Fitting an antibody to an acidic DUF2188 domain

A lone tryptophan, set between an aspartate and a phenylalanine on a short strand, marks the site this antibody faces. The target is a DUF2188 domain-containing protein from Eubacteriales, possibly just one domain of it. An aspartate-rich loop leads into that strand, and a helix follows it.

The target sequence: MNREYAVYTEDAKIDGIYDNDQMDWFTDYKEAKDFAITKAKEEGTAVYLSEVDDGDFSDRPEVY

The starting antibody Fv: VH: QVQLVQSGAEVKKTGSSVKVSCKASGYTFTQYLMHWVRQAPGQALEWMGHFNPYESIAKYNDKFKGRVTLTVDRSMSTAYMELSSLRSEDTAMYYCKTNLGRSSYWGQGTMVTVSS VL: DIVMTQSPDSLAVSLGERATINCKSSQSLLKSLFSSNRLTWYQQKPGQPPKLLIYWGSTRASGVPDRFSGSGSGTDFTLTISSLQAEDVAVYYCQNVKSVPRTFGQGTKVEIK

Predicted complex (target, then binder):
Amino acid sequence: MNREYAVYTEDAKIDGIYDNDQMDWFTDYKEAKDFAITKAKEEGTAVYLSEVDDGDFSDRPEVY
Amino acid sequence: QVQLVQSGAEVKKTGSSVKVSCKASGYTFTQYLMHWVRQAPGQALEWMGHFNPYESIAKYNDKFKGRVTLTVDRSMSTAYMELSSLRSEDTAMYYCKTNLGRSSYWGQGTMVTVSS
Amino acid sequence: DIVMTQSPDSLAVSLGERATINCKSSQSLLKSLFSSNRLTWYQQKPGQPPKLLIYWGSTRASGVPDRFSGSGSGTDFTLTISSLQAEDVAVYYCQNVKSVPRTFGQGTKVEIK
């Protein structure tokens, strides 16, 4: 299993699908979480963190 | 393991059409955009368009408008690029690609040679 | 369309020396909500598909050696190979990933001097 973490905002969508090129990707959960918290503080908008296993996005992203 | 396998090389006459296939495996086909990129011999990479396999919506580089059609067969996890009204300058290597996570996955390429 | 212009068109560098490739965009690739640049770098060796090196202007892709680094912001970007290796002989491309069309630079060929 190849597990990665995607950090993104609503503006990463193109035609109803999140664009991989508009996300930040991590292999370390703590690194992803720290990035998401920082991004949310700086942008003042909802930031999502998704677990992605072998290219499959989890149903319930964390929100910061 | 993510893999994109393209159809074989094509030799075409000017004025005809070509349809290149790209069979995807190892990931959820409908969650990622499929891109098509071409490269004429000795030339730069050129983005042709992308296809959203979930909504079945394509976006094209206007340079190719009216000549490129992108489609998919979701049941076969296969993307298609059709280029019509072929000209000699359409001679190129054609690639499909998708970006997953921290990686970019490319097909092996399909050489299309157009002669009169 | 965002035009991507690379310089130089070709570059000869001695083994172990630094190679520097520049990429300029006709519009800012900076995302206004967060200071991140929508720019990727690809490496392409003869007879092979391109390989992703750097995304977001400065983040190395999975499996990319530390000698590759990306820098710059807005409209001016740099790919640096800190100590050129024989296997780094390739053509390097920058790509706009901010908007459609996802335009590429013309490429920079890196050779061993």
């Amino acid at each position: 299993m190849n597990r990665e973490y995607a950090v993104y905002t609503e503006d990463a969508k193109i035609d109803g699908i999140y664009d991989n090129d508009q996300m930040d990707w991590f292999t370390d959960y703590k690194e992803a979480k720290d990035f998401a918290i920082t991004k949310a503080k700086e942008e003042g908008t909802a930031v999502y963190l998704s677990e992605v296993d072998d290219g499959d996005f989890s149903d319930r992203p964390e929100v910061y | 393991q993510v893999q994109l396998v393209q159809s074989g090389a094509e030799v075409k006459k000017t004025g005809s059409s070509v349809k290149v296939s790209c069979k995807a495996s190892g990931y959820t086909f409908t969650q990622y955009l499929m891109h098509w990129v071409r490269q004429a011999p000795g030339q730069a990479l050129e983005w042709m368009g992308h296809f959203n396999p979930y909504e079945s919506i394509a976006k094209y580089n206007d340079k190719f408008k009216g000549r490129v059609t992108l489609t998919v067969d979701r049941s076969m996890s296969t993307a298609y690029m059709e280029l019509s009204s072929l000209r000699s300058e359409d001679t190129a290597m054609y690639y499909c690609k998708t970006n997953l996570g921290r990686s970019s996955y490319w097909g092996q390429g399909t050489m299309v040679t157009v002669s009169s | 369309d965002i035009v991507m212009t690379q310089s130089p068109d070709s570059l000869a560098v001695s083994l172990g020396e630094r190679a520097t490739i520049n990429c300029k965009s006709s519009q800012s690739l900076l995302k206004s909500l967060f200071s991140s640049n929508r720019l990727t770098w690809y490496q392409q060796k003869p007879g092979q598909p391109p390989k992703l090196l750097i995304y977001w202007g400065s983040t190395r892709a999975s499996g990319v050696p530390d000698r590759f680094s990306g820098s710059g912001s807005g409209t001016d970007f740099t790919l640096t190979i800190s100590s050129l290796q024989a296997e780094d002989v390739a053509v390097y491309y920058c790509q706009n990933v901010k908007s459609v069309p996802r335009t590429f630079g013309q490429g920079t060929k890196v050779e061993i001097k």

Every structure and binding change here is computed, and none comes from an experiment. HC and LC mark the antibody's heavy and light chains, each numbered sequentially, and residues without a chain label belong to the target. Each variant is built on the best design so far, called the reference, and compared with it.

What does LC W56M do in CDR-L2? It gives a better predicted binder and becomes the reference. The old tryptophan rests against Met23 and Asp24, while methionine lies along Asp24 and Trp25. A flexible chain may follow this strand more easily than a rigid double ring. Contacts also shift elsewhere, including a new hydrogen bond from LC Ser32 to Lys39.

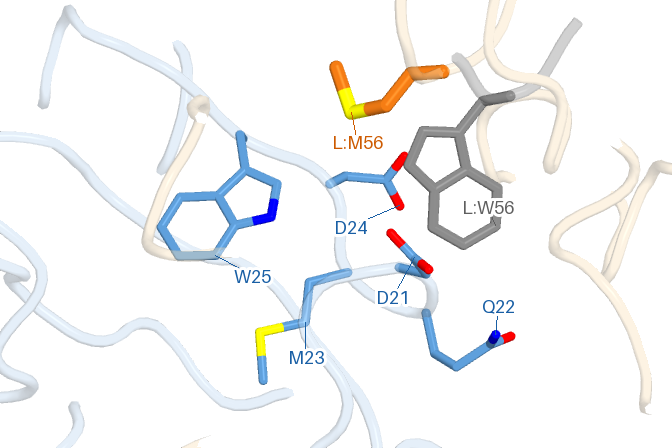
LC W56M beside the target stretch from Asp21 to Trp25, with the old side chain gray, the new one orange and target residues blue. These views use one predicted model apiece and draw its polar contacts as dashes; the discussion ignores those that don't recur across predictions.

How does LC V97N fare in CDR-L3? Predicted affinity falls, so valine stays. Both residues touch Asp21 and hydrogen-bond to Gln22 through their backbone, so the amide adds no bond of its own. The cost may lie in CDR-L1, where LC Lys31 loses its salt bridge to Asp11 and LC Ser32 its bonds to Lys39 and Glu43.

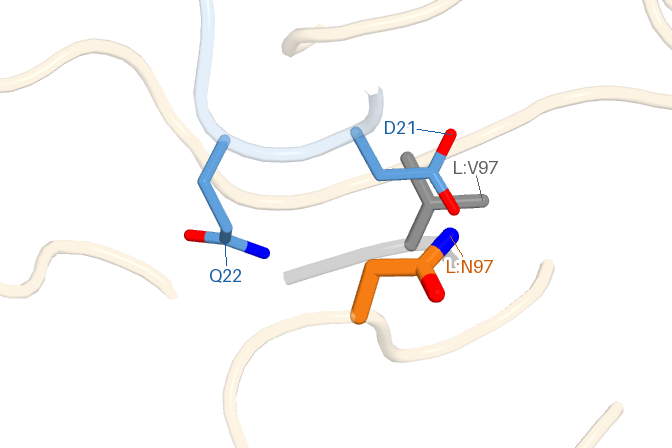
LC V97N with target Asp21 and Gln22.

What comes of HC E55S in CDR-H2? Computed binding goes up, and the replacement is kept. Glutamate sits against Asp15, putting two negative charges together. Serine probably relieves that repulsion, and it hydrogen-bonds to the Asp15 backbone. Nearby, HC Tyr54 settles against Gly16 and Ile17.

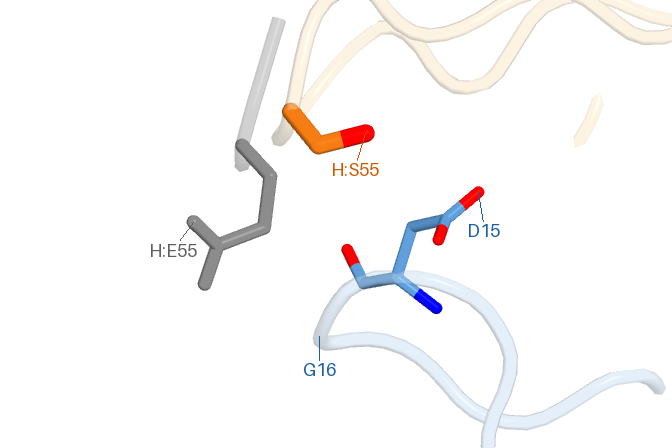
HC E55S with target Asp15 and Gly16.

And LC S36Y, in CDR-L1? Predicted affinity rises, making this the new reference. Tyrosine gives up serine's side-chain hydrogen bond to Asp24 but keeps the backbone one, and it lies against Asp24, Phe26 and Phe35. Covering these aromatic residues, where strand meets helix, seems worth more than the lost bond.

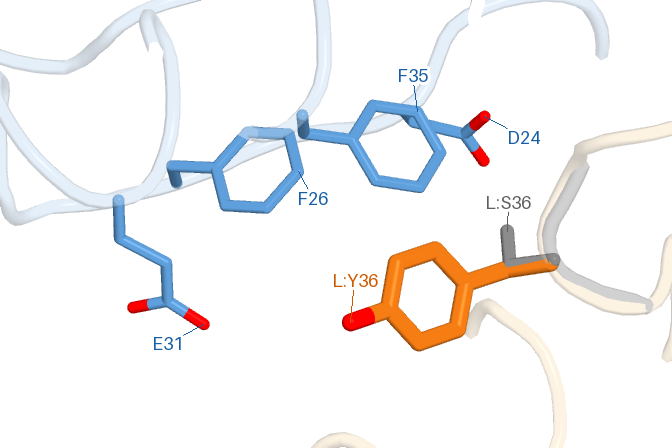
LC S36Y among target Asp24, Phe26, Glu31 and Phe35.

Does HC G101S make a difference in CDR-H3? Computed binding is about the same, and glycine is retained. Where glycine only grazes the target, serine bonds to Glu4 and touches Trp25. Its neighbour HC Arg102, however, loses a backbone bond to Glu4 and its contact with Trp25, which looks like an even trade.

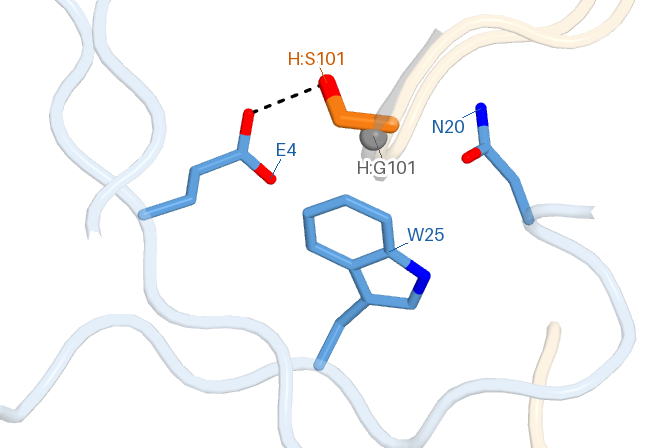
HC G101S near target Glu4, Asn20 and Trp25.

What happens with HC S55T? The variant is a poorer predicted binder and is dropped. Both side chains simply touch Asp15, as serine's earlier hydrogen bond is absent from the current reference model. Threonine's extra methyl may be awkward here, but the contacts offer no clear explanation.

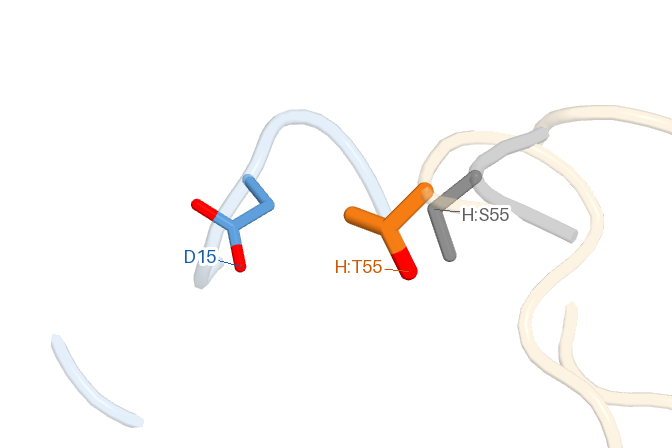
HC S55T next to target Asp15.

How do HC L100I/LC R38F work together? Predicted affinity falls sharply, and neither is kept. At HC 100, both leucine and isoleucine make only glancing contact. LC Arg38, in CDR-L1, bonds to the backbones of Asp21 and Met23 and forms a salt bridge with Asp24, whereas phenylalanine merely leans on Gln22. Losing that network is the likelier cause, though this pair cannot separate the two replacements.

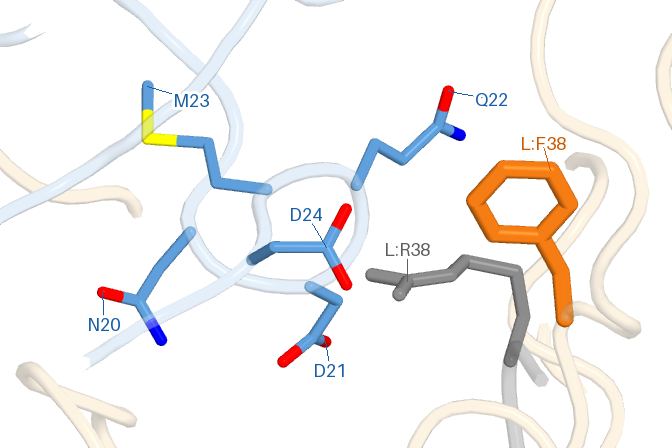
LC R38F beside the target stretch from Asn20 to Asp24.

What about LC R38E alone? Computed binding goes down steeply, so arginine remains. The complex is too uncertain for its new contacts to be read. Chemically, glutamate cannot donate arginine's hydrogen bonds, and it would bring negative charge toward Asp21 and Asp24.

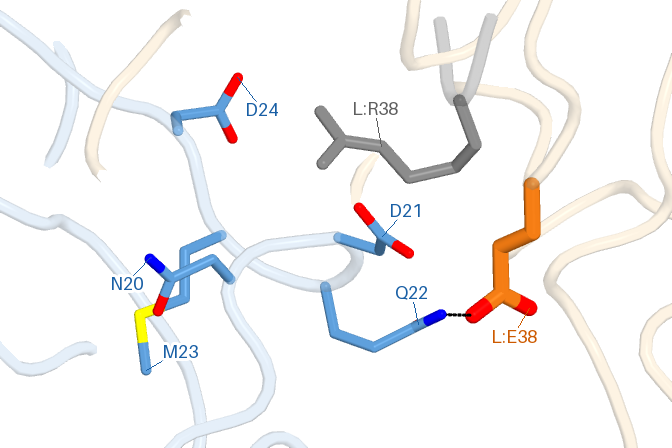
LC R38E with target residues Asn20 to Asp24.

Where does LC Y36Q lead? It makes a much poorer predicted binder, and the reference stands. Glutamine keeps the backbone bond and the contact with Asp24, and adds a bond to the Trp25 backbone. It leaves Phe26 and Phe35 untouched, however, suggesting that an extra polar bond cannot replace aromatic packing here.

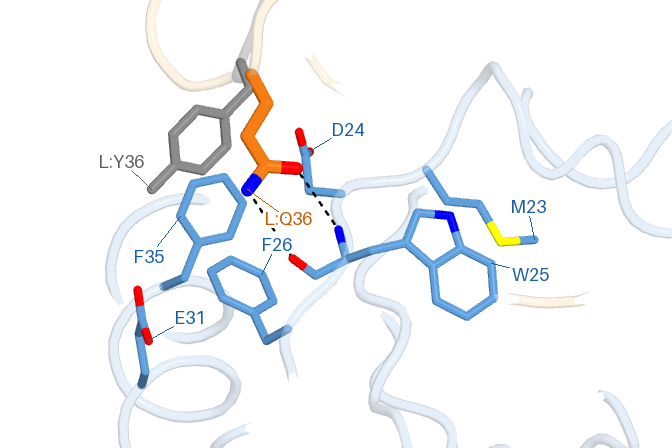
LC Y36Q with target Asp24, Trp25, Phe26 and Phe35.

What is the effect of HC Y32Q in CDR-H1? Predicted affinity rises, and glutamine is carried forward. Tyrosine touches Asn20 and Gly55 and bonds to the Gly55 backbone, while glutamine hardly reaches either. The gain may be indirect: with the ring gone, HC Leu100 meets Gly55 and the HC Gly101 backbone bonds to Asn20.

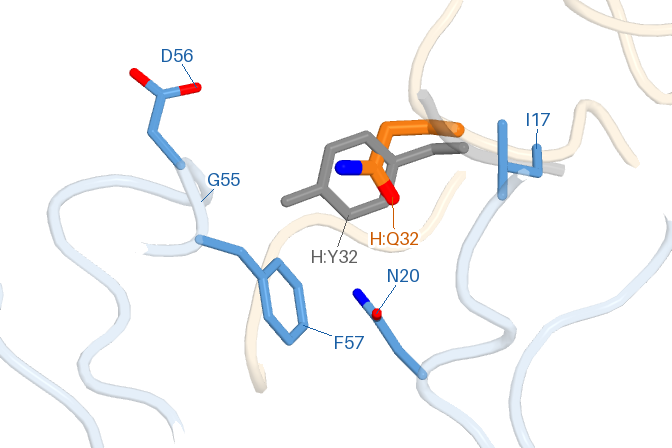
HC Y32Q near target Ile17, Asn20, Gly55 and Phe57.

How does LC Y36H compare? Computed binding goes down, so tyrosine holds its place. Histidine still touches Asp24, Phe26 and Phe35 and adds a side-chain bond to Asp24, although LC Arg38 trades its bond to the Asp21 backbone for one to Gln22. The smaller, more polar ring may cover the phenylalanines less well, yet it costs less than glutamine does.

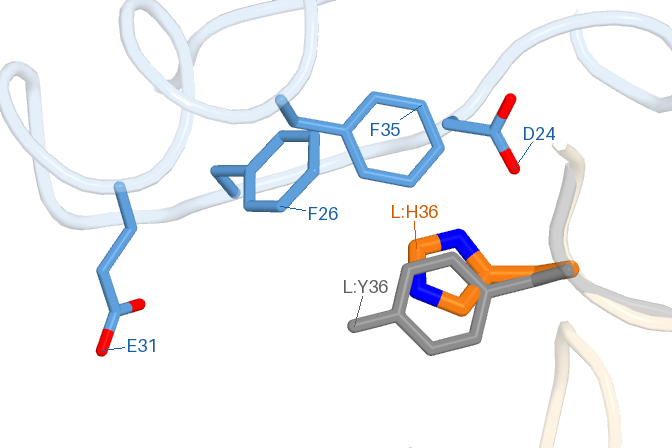
LC Y36H among target Asp24, Phe26, Glu31 and Phe35.

Does HC Q31M matter in CDR-H1? Predicted affinity is essentially unchanged, and the variant is set aside. Glutamine just brushes Ile17 and Asp56, while methionine rests on Ile17. That is a reasonable hydrophobic pairing, but apparently too little to count alone.

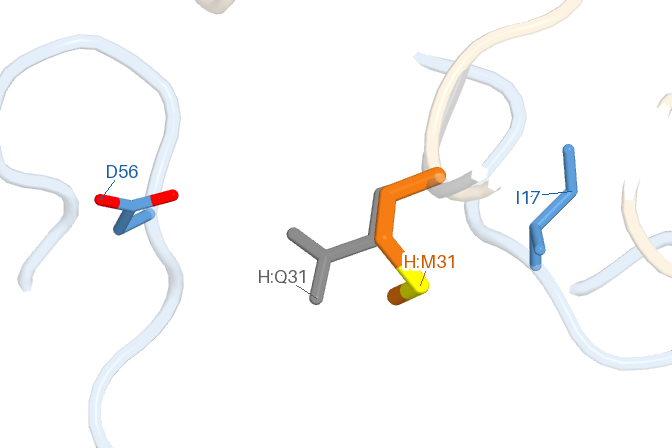
HC Q31M with target Ile17 and Asp56.

What does HC N52M bring to CDR-H2? A poorer predicted binder results, and asparagine stays. Its amide bonds to the backbones of Ile14 and Asp15 while it touches Ile17. Methionine contacts both isoleucines but cannot make those bonds, and its neighbours lose contacts with Asp15 and Gly16. This exposed backbone appears to need a polar partner.

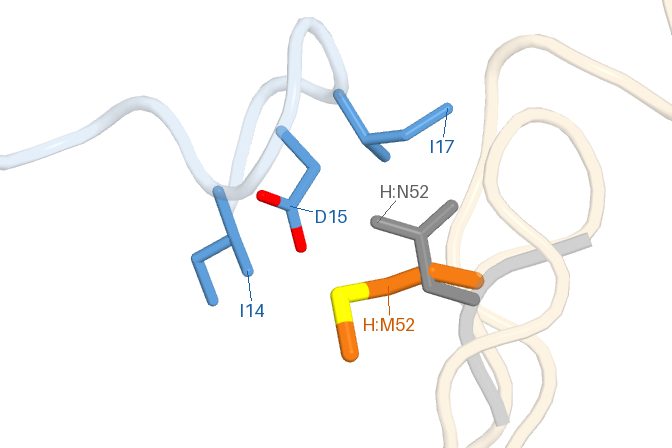
HC N52M with target Ile14, Asp15 and Ile17.

And HC I57M, in the same loop? Computed binding holds about level, so the reference is unchanged. Isoleucine lies against Asp15 and methionine scarcely reaches it, which suggests this contact contributes little.

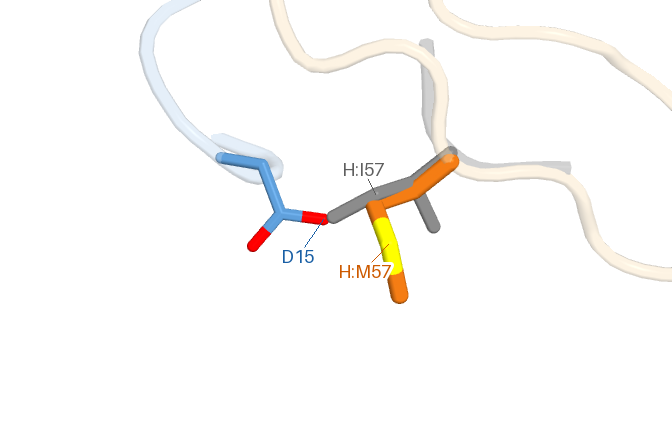
HC I57M next to target Asp15.

What happens with LC Y36T? Predicted affinity falls a long way, and the replacement is discarded. Threonine touches and hydrogen-bonds to Asp24, but loses the backbone bond and falls short of Phe26 and Phe35. LC Ser32 and LC Leu33 also lose bonds to the helix. As with glutamine, leaving the phenylalanines uncovered seems costly.

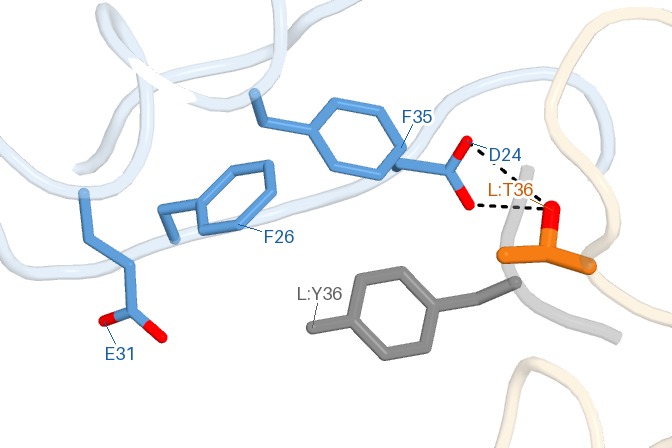
LC Y36T among target Asp24, Phe26, Glu31 and Phe35.

How does the pair HC Q31M/N99D fare? It is a better predicted binder, and both replacements are kept. Methionine again rests on Ile17. In CDR-H3, aspartate swaps asparagine's hydrogen bond to Asp21 for a like charge close by, which should be unfavourable. Around it, HC Gln32 bonds to the Gly55 backbone, HC Leu100 reaches Asp54, and HC Arg102 gives up its Glu4 salt bridge and touches Asn20. Since HC Q31M alone is neutral, the gain probably involves HC N99D, alone or in combination. Loop rearrangement may be responsible, as the aspartate's own contact does not explain it.

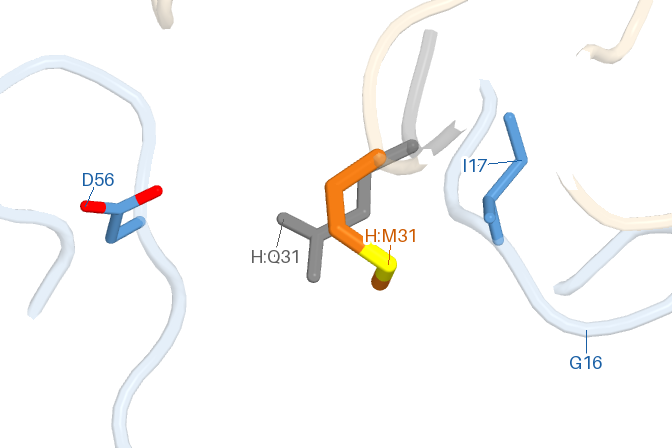
HC Q31M with target Gly16, Ile17 and Asp56.

That variant is the best overall, a far better predicted binder than the start, with a confidently modelled interface. It carries HC Q31M/Y32Q/E55S/N99D and LC S36Y/W56M.

Its sequence: VH: QVQLVQSGAEVKKTGSSVKVSCKASGYTFTMQLMHWVRQAPGQALEWMGHFNPYSSIAKYNDKFKGRVTLTVDRSMSTAYMELSSLRSEDTAMYYCKTDLGRSSYWGQGTMVTVSS VL: DIVMTQSPDSLAVSLGERATINCKSSQSLLKSLFSYNRLTWYQQKPGQPPKLLIYMGSTRASGVPDRFSGSGSGTDFTLTISSLQAEDVAVYYCQNVKSVPRTFGQGTKVEIK

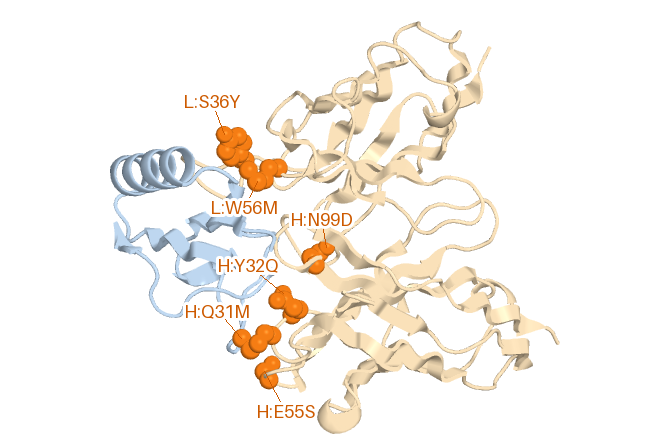
The whole final complex, with the target pale blue, the antibody pale orange and side chains that differ from the start as orange spheres.

For this target, the predictions favor two features most clearly: an arginine at LC 38 to hold Asp24 and the neighbouring backbone, and a large aromatic at LC 36, tyrosine among those tried, to cover Phe26 and Phe35. Along Ile14 to Ile17 they favor asparagine at HC 52 to bond the backbone and a small, uncharged serine at HC 55. Methionine is preferred to tryptophan at LC 56, glutamine to tyrosine at HC 32, and valine to asparagine at LC 97. In the final model, HC Arg102, LC Arg102 and LC Lys31 pair with target aspartates and LC Phe34 lies on the helix, though none of these is tested directly. HC 31, 57 and 101 tolerate the replacements tried.

The predictions argue against acids at LC 38 and HC 55, against threonine at HC 55 and methionine at HC 52, and against smaller polar residues at LC 36. HC Asp99 is a reminder that even on this acidic surface, charge has to be judged one position at a time.